# A nanobody against a Nocardia STAS domain

How does a binder grip a surface where nonpolar side chains lie among serines, acids and amides? It must bury the greasy groups without leaving the polar ones short of partners. That is the problem at this largely helical site on a STAS domain-containing protein from Nocardia. All structures and outcomes here are computed, so each statement about binding is a prediction rather than a measurement.

Target sequence: MNEPRSAILRVERRSQGSAVIVVVDGEVDLASAPLLKTGLAQARQEDPDVLVVDLTAVGFFGSAGLSLLAEASELDQRNSLRVVATGGPLRAIQLAAMDQILQVFVTVEAALGFSE

Starting nanobody: QVQLQESGGGLVQPGGSLRLSCAASGTITDDTIMGWYRQAPGKERELVASIIGRSFAYYAESVEGRFTISRDNVKNTLYLQMNSLKPEDTAMYYCRDIMGDSWGQGTQVTVSS

A model of the two together, with the target as the first chain:
């Protein structure tokens, strides 16, 4: 592991076909949000057809996380961004009405478009 | 716990403008998600606008283009600028710290000729 990391957050990237999946594990708050921001920037540099942010292993997801999703949405000119969220992150997204502007899914499979 | 106090409501003619203010007792930062809600008689409370960070704002379709949400973190105050008011905007307006689940007492806006 060559990157510094927060004790409460791990961010990994996976490739699946022409998609990049950013897998987030832990808690997203003001202190840990820079790790997520870096991971999103690195994933976008790969220029994927679909960029998935997988929040299913995230517990706490506060305003800092929502701010990153808002920024990512503003940068998303190709409508490639997809967010997978359950539990706490999904509730936060819904409370902020970001589900009106984000493509939100409850599974990675759905986000990748493997349904007819 | 953040305490919230709305002000700036009143009676206004159709086409008029009002600016609502919401003073917060605690610190508001760019990471605090704040919103304005309204409740008309006989209706459920609905989200009118929310603000995340400095520039990302959501607006309900019924008010988009007419209302502007903003914040002043030095004064710990949230604002709602309401232009081109319509009778349908008549409601009690509430300020909310959305993630902290704190509400103000509300301020009445009445749009009538």
């Amino acid at each position: 592991m060559n990157e510094p990391r927060s004790a409460i957050l791990r961010v990994e990237r996976r490739s699946q076909g022409s998609a990049v999946i950013v897998v987030v594990d832990g808690e997203v708050d003001l202190a840990s949000a820079p790790l997520l921001k870096t991971g999103l920037a690195q994933a976008r540099q790969e220029d994927p057809d679909v960029l998935v942010v997988d929040l299913t292993a995230v517990g706490f997801f506060g305003s800092a996380g929502l701010s990153l999703l808002a920024e990512a949405s503003e940068l998303d000119q190709r409508n490639s961004l997809r967010v997978v969220a359950t539990g706490g992150p999904l509730r936060a997204i819904q409370l902020a009405a970001m589900d009106q502007i984000l493509q939100v899914f409850v599974t990675v499979e759905a986000a990748l478009g493997f349904s007819e | 716990q953040v305490q919230l106090q709305e002000s700036g409501g009143g009676l206004v003619q159709p086409g008029g403008s009002l600016r609502l203010s919401c003073a917060a007792s605690g610190t508001i930062t760019d990471d605090t998600i704040m919103g304005w809600y309204r409740q008309a008689p006989g209706k459920e409370r609905e989200l009118v606008a929310s603000i995340i960070g400095r520039s990302f704002a959501y607006y309900a379709e019924s008010v988009e283009g007419r209302f502007t949400i903003s914040r002043d973190n030095v004064k710990n105050t949230l604002y709602l600028q309401m232009n081109s008011l319509k009778p349908e905007d008549t409601a009690m307006y509430y300020c909310r710290d959305i993630m902290g689940d704190s509400w103000g007492q509300g301020t009445q806006v009445t749009v009538s000729s």

Numbering runs sequentially along each chain and follows no antibody scheme. All mutations are in the binder, and each round is built on and compared with the best design so far, the current lead. At first that is the starting nanobody, which the model cannot place reliably on the target.

## CDR1 and CDR2 against the helices

Round 1. What does I52F, in CDR2, do?

Result: It is predicted to destabilize the complex and is dropped. Neither version docks convincingly, so the comparison is uncertain and no contact explains it.

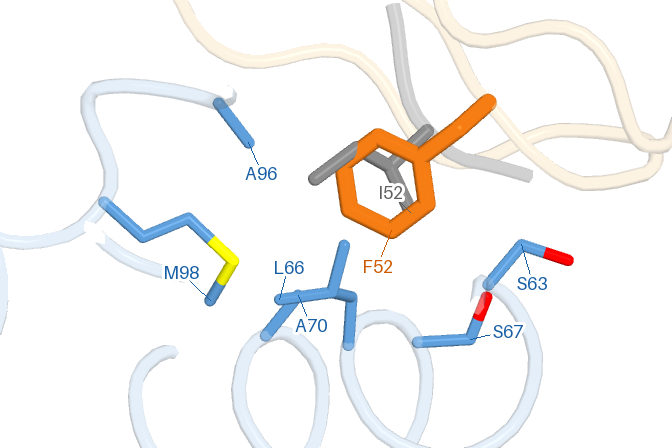
I52F near target Leu66, Ala70 and Met98, with the old side chain gray, the new one orange and target residues blue. These views use one predicted model apiece and draw its polar contacts as dashes; the text goes by what most predictions agree on, which may be fewer bonds.

Round 2. How does I33L/S55K/F56Y, spanning CDR1 and CDR2, fare?

Result: Predicted binding is essentially unchanged, and the starting design stays. With no reliable pose before or after, this says little about what these positions accept in a formed interface.

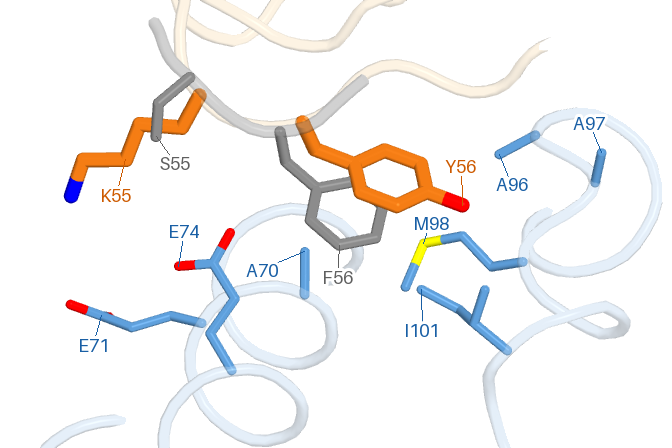
F56Y and S55K near target Ala70, Glu74 and Ile101.

Round 3. What follows from I52V in CDR2?

Result: The variant is expected to be a stronger binder and becomes the current lead. A definite pose appears, with binder Val52 against target Ser67, Ala70 and Met98. Valine is one carbon smaller than isoleucine, while phenylalanine is larger, so the likely lesson is that space here is tight.

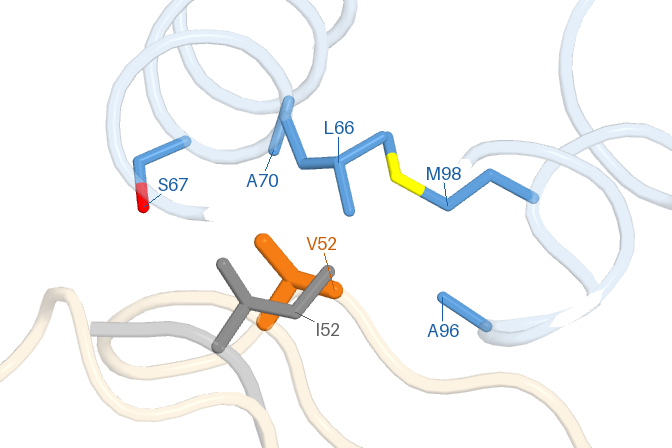
I52V near target Ser67, Ala70 and Met98.

Round 4. What is the effect of I33L/S50F/V52I, in CDR1 and CDR2?

Result: The set is predicted to be severely damaging and is discarded. In the current lead, binder Ile33 rests on target Ser63 and Leu66, and binder Ser50 hydrogen-bonds to the backbone of target Ala96. The variant has no dependable pose. Restoring Ile52 could be enough to cause this, but the mutations cannot be separated.

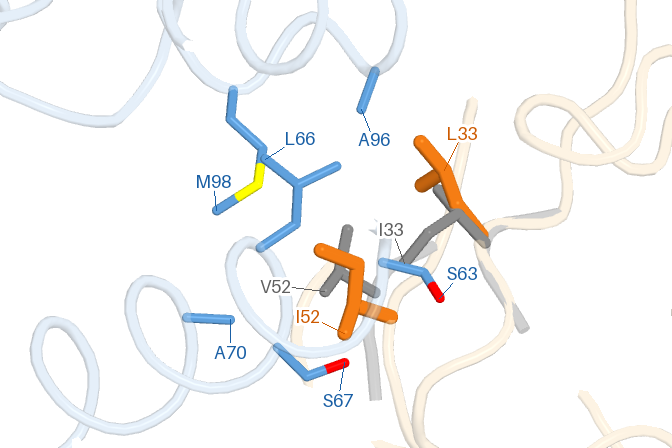
V52I and I33L, laid onto the earlier pose, near target Ser63, Leu66 and Ala70.

Round 5. How does the complex respond to F56S in CDR2?

Result: The variant is predicted to bind far more weakly, so Phe56 stays. This binder ring covers target Ala70, Ser73, Glu74, Met98 and Ile101, and with serine the pose becomes unreliable. A small polar group probably cannot replace so much buried surface.

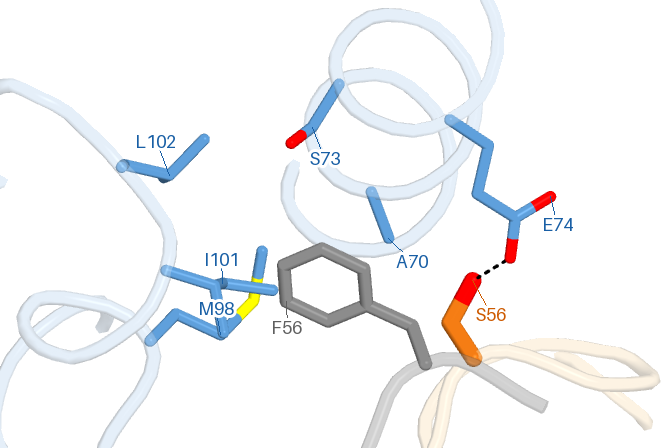
F56S near target Ala70, Met98 and Ile101.

## CDR3 and the edges of the contact

Round 6. What happens with D31S/A57K/R96M, one mutation in each CDR?

Result: The combination is predicted to be tolerated, with no gain, and is not kept. Binder Asp31 hydrogen-bonds to target Ser67 and, through its backbone, to Ser63, whereas Ser31 only grazes them. Binder Lys57 brushes target Ile101 as alanine does, and binder Met96 loses arginine's faint contact with target Leu95. These positions seem peripheral, although opposing effects could cancel.

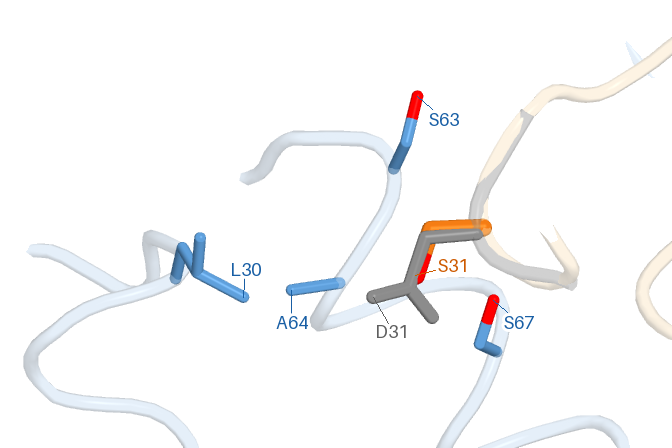
D31S near target Ser63 and Ser67.

Round 7. What does I98Q do in CDR3?

Result: It is predicted to destabilize the complex sharply and is rejected. Binder Ile98 lies against target Leu95, and the glutamine variant finds no settled pose. A polar amide is presumably a poor partner for leucine's hydrocarbon.

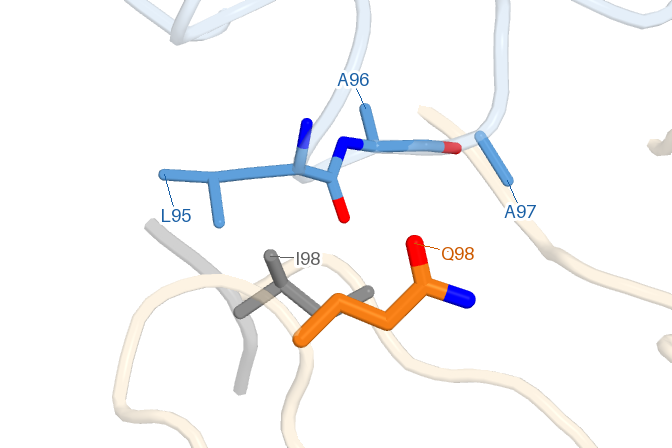
I98Q near target Leu95 and Ala96.

## Along CDR2

Round 8. How does V52I/F56I/A57K compare?

Result: A much weaker binder is expected, and the current lead stands. The pose is no longer credible, leaving no sign of the packing that binder Val52 and Phe56 share on target Ala70 and Met98. Since Lys57 is tolerated within round 6, the other mutations are likelier causes, though neither is isolated here.

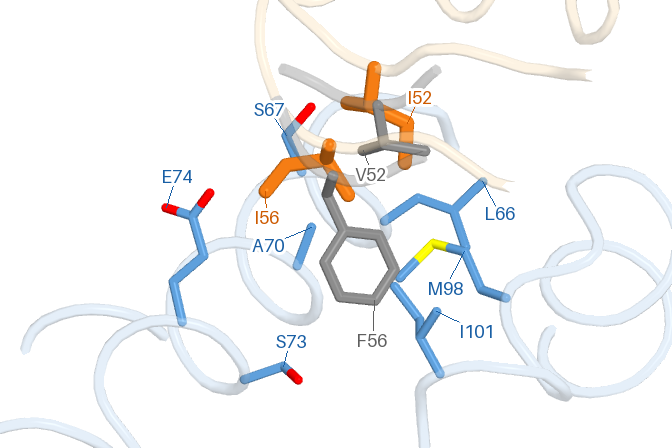
F56I and V52I near target Ala70, Met98 and Ile101.

Round 9. What comes of S50M?

Result: The mutation is predicted to be highly damaging and is dropped. Methionine has no hydroxyl to sustain binder Ser50's hydrogen bond to the target Ala96 backbone, and docking becomes uncertain. Added bulk may matter too, and both explanations would also apply to Phe50 in round 4.

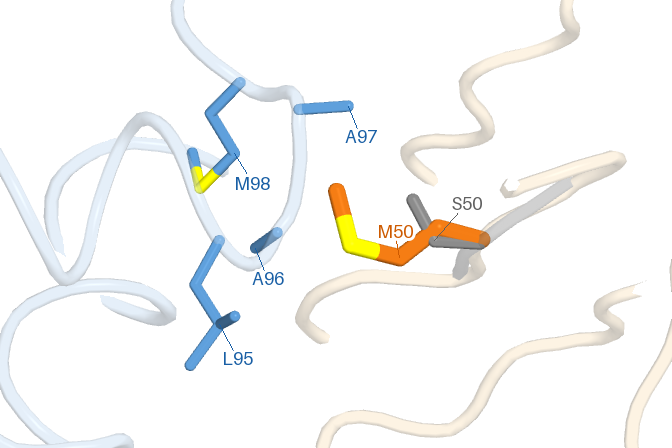
S50M, laid onto the earlier pose, near target Ala96 and Ala97.

Round 10. How does A57P fare?

Result: Much weaker binding is predicted, so proline is not kept. Binder Ala57 scarcely reaches target Ile101, and that contact hardly accounts for the loss of a trustworthy pose. Proline restricts the backbone and lacks an amide hydrogen, so it may disturb the neighboring binder residues Phe56 and Tyr58.

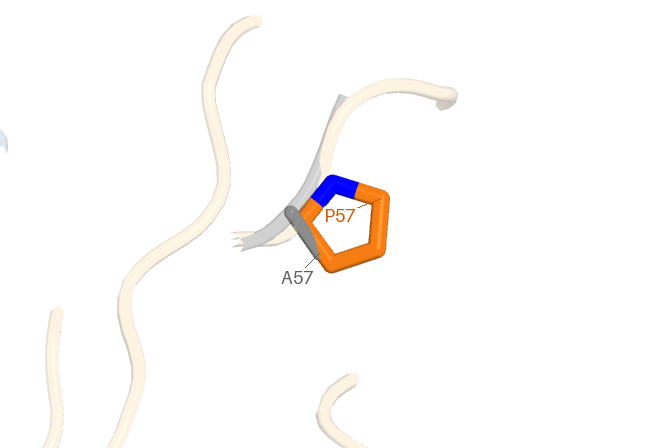
A57P, laid onto the earlier pose, with no target residue close enough to draw.

Round 11. What is the effect of Y58F?

Result: It is predicted to destabilize the complex greatly, and tyrosine stays. Binder Tyr58 sits against target Ala97 and Gln100, while the phenylalanine variant cannot be placed with confidence. Only a hydroxyl is removed. It may suit the polar surroundings of Gln100, but no hydrogen bond to the target is seen that would explain the loss.

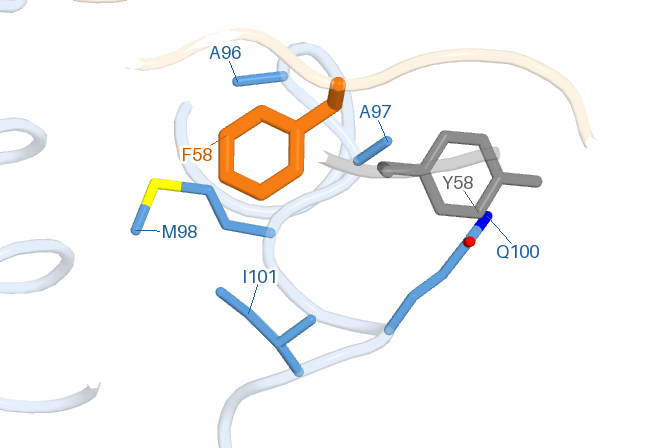
Y58F near target Ala97 and Gln100.

Round 12. What does S55A do?

Result: The variant is expected to be a far weaker binder and is set aside. Binder Ser55 hydrogen-bonds to target Glu74, and alanine leaves no convincing pose. A hydroxyl is a good donor to a carboxylate, so this bond probably helps secure the loop. The neutral outcome with Lys55 in round 2 comes from a design with no established pose to lose.

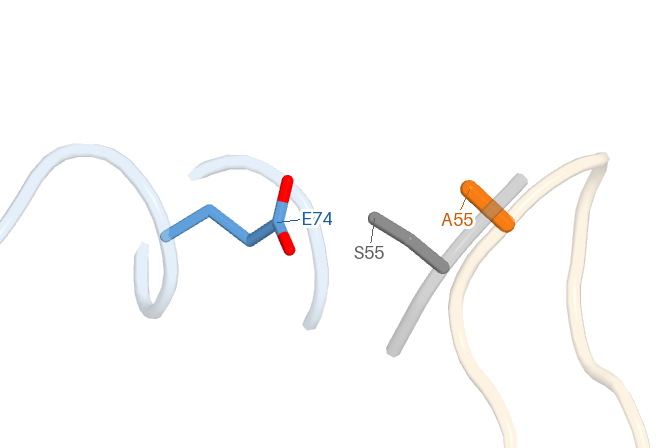
S55A near target Glu74.

Round 13. What happens with F56Y alone?

Result: It is predicted to be very damaging and is rejected. The broad contact of binder Phe56, including target Met98 and Ile101, gives way to an uncertain pose. The added hydroxyl may crowd this patch or be buried without a partner. Round 2, lacking a reliable interface, could not reveal such a cost.

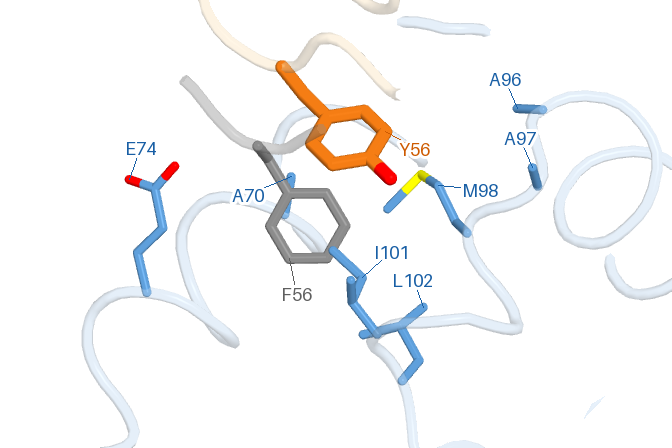
F56Y near target Ala70, Met98 and Ile101.

## CDR1 and its neighboring loops

Round 14. How does D31N/R96L/I98V, in CDR1 and CDR3, fare?

Result: The variant is predicted to bind much more weakly and is discarded. Without a secure pose, neither binder Asp31's hydrogen bonds nor binder Ile98's contact with target Leu95 has a clear replacement. Positions 31 and 96 accept changes in round 6, which casts suspicion on the shorter Val98 without proving it responsible.

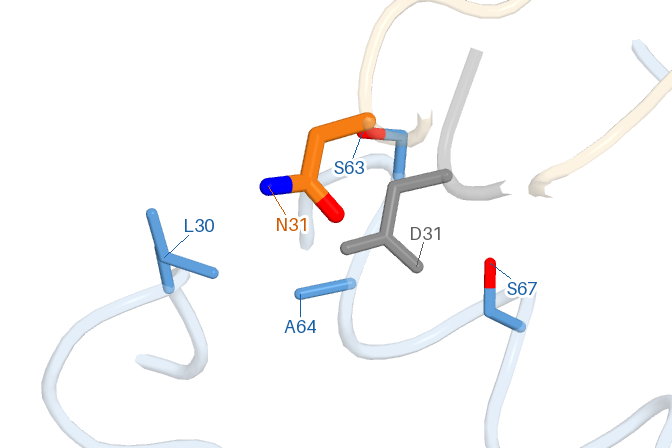
D31N near target Ser63 and Ser67.

Round 15. What follows from I33F in CDR1?

Result: Strong destabilization of the complex is predicted, so the current lead is unchanged. Binder Ile33 fits against target Ser63 and Leu66, but the phenylalanine variant does not dock reliably. A rigid ring is probably too large for the space beside this helix.

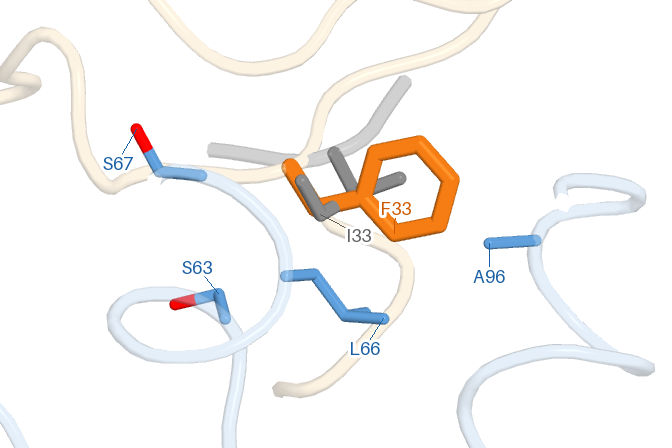
I33F near target Ser63 and Leu66.

Round 16. What does A57T do in CDR2?

Result: It is predicted to be advantageous and joins Val52 in the current lead. Binder Thr57 makes the same glancing contact with target Ile101 as alanine, so contacts do not explain the gain. Threonine favors an extended backbone and might steady this segment, consistent with proline's cost and the apparent tolerance of lysine.

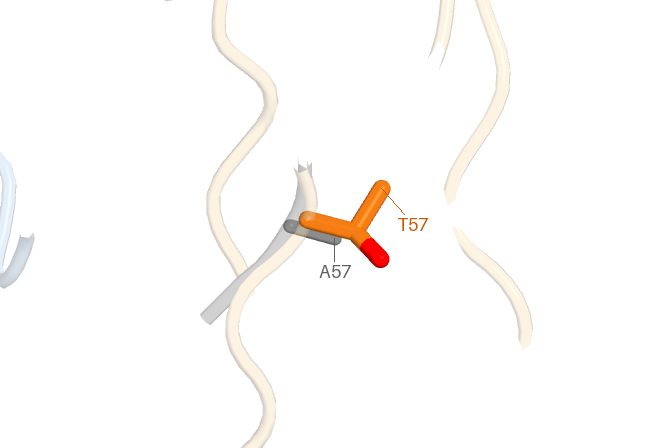
A57T, with no target residue close enough to draw.

Round 17. How does the complex respond to Y58L in CDR2?

Result: Binding is predicted to be far weaker, and Tyr58 is retained. Binder Leu58 meets target Ile101 instead of Ala97 and Gln100. Hydrogen bonds also disappear elsewhere, from binder Asp31 to target Ser67, binder Ser50 to target Ala96, and binder Ser55 to target Glu74. Together with Y58F, this suggests that the whole tyrosine side chain helps seat the nanobody.

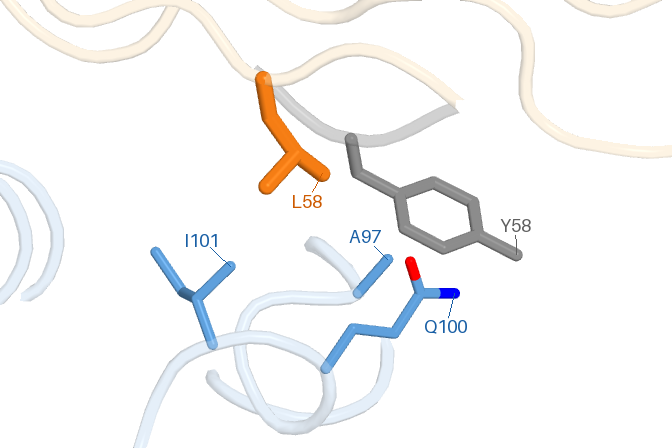
Y58L near target Ala97, Gln100 and Ile101.

Round 18. What is the effect of D31F/I33V/R54K, in CDR1 and CDR2?

Result: The set is predicted to stabilize the complex greatly, and all of it enters the current lead. Binder Phe31 makes no lasting contact, giving up aspartate's hydrogen bonds to target Ser63 and Ser67 and its packing on Ala64. Binder residue 54 stays clear of the target, while binder Val33 keeps Ile33's partners, target Ser63 and Leu66.

Elsewhere, binder Val52 now reaches target Leu66, and binder Met99 reaches target Gly62. The smaller Val33 may allow a closer approach, but no single mutation can be credited.

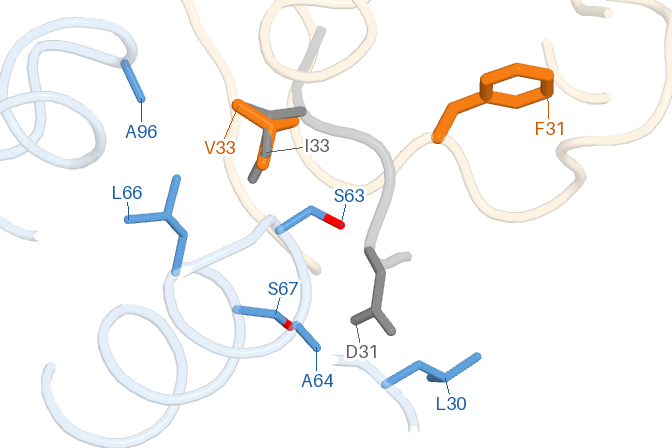
I33V and D31F near target Ser63, Leu66 and Ser67.

Round 19. What comes of V33G in CDR1?

Result: A much weaker binder is expected, so Val33 stays. Glycine has no side chain to lay against target Ser63 and Leu66, and the pose becomes doubtful. With phenylalanine also costly, this position appears to need a modest aliphatic group.

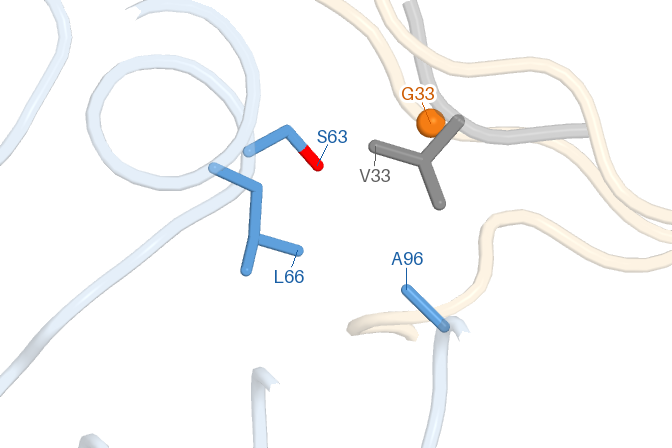
V33G near target Ser63 and Leu66.

## The whole interface

The best design comes from round 18 and carries D31F/I33V/I52V/R54K/A57T. It has a confidently modeled interface and is predicted to bind far more tightly than the start.

Final nanobody: QVQLQESGGGLVQPGGSLRLSCAASGTITDFTVMGWYRQAPGKERELVASIVGKSFTYYAESVEGRFTISRDNVKNTLYLQMNSLKPEDTAMYYCRDIMGDSWGQGTQVTVSS

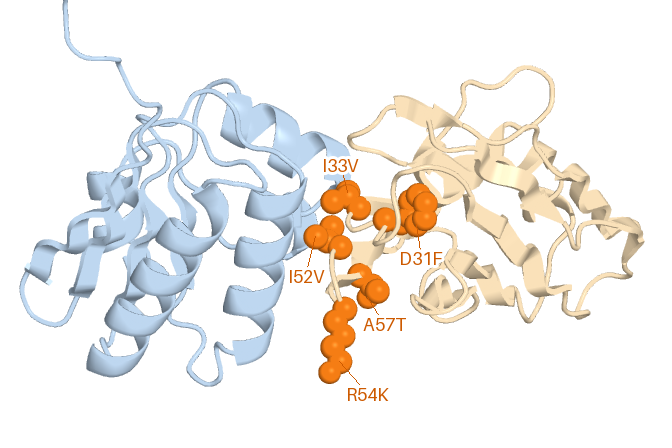
The final complex, with the target pale blue, the binder pale orange and side chains that differ from the start as orange spheres.

The predictions favor a closely fitted nonpolar center. Binder Val33 covers target Ser63 and Leu66, binder Val52 meets target Leu66, Ala70 and Met98, and binder Phe56 spreads over target Ala70, Ser73, Met98, Ile101 and Leu102. In CDR3, binder Ile98 supplies a hydrophobic partner for target Leu95. Binder Thr32 on target Ser63 and binder Met99 on target Gly62, Ser63 and Leu66 complete the contact, though neither is varied here.

Around that center, the predictions favor hydroxyl-bearing side chains: binder Ser50 for the target Ala96 backbone, binder Ser55 for target Glu74, and binder Tyr58 against target Ala97 and Gln100. Threonine is preferred at binder position 57, while positions 31, 54 and 96 appear less constrained.

In the binder, the predictions argue against rings at 33 and 52, isoleucine at 52, glycine at 33, bulk at 50 and proline at 57. They also disfavor removing the hydroxyl at 55 or 58, or placing a polar group at 56 or 98.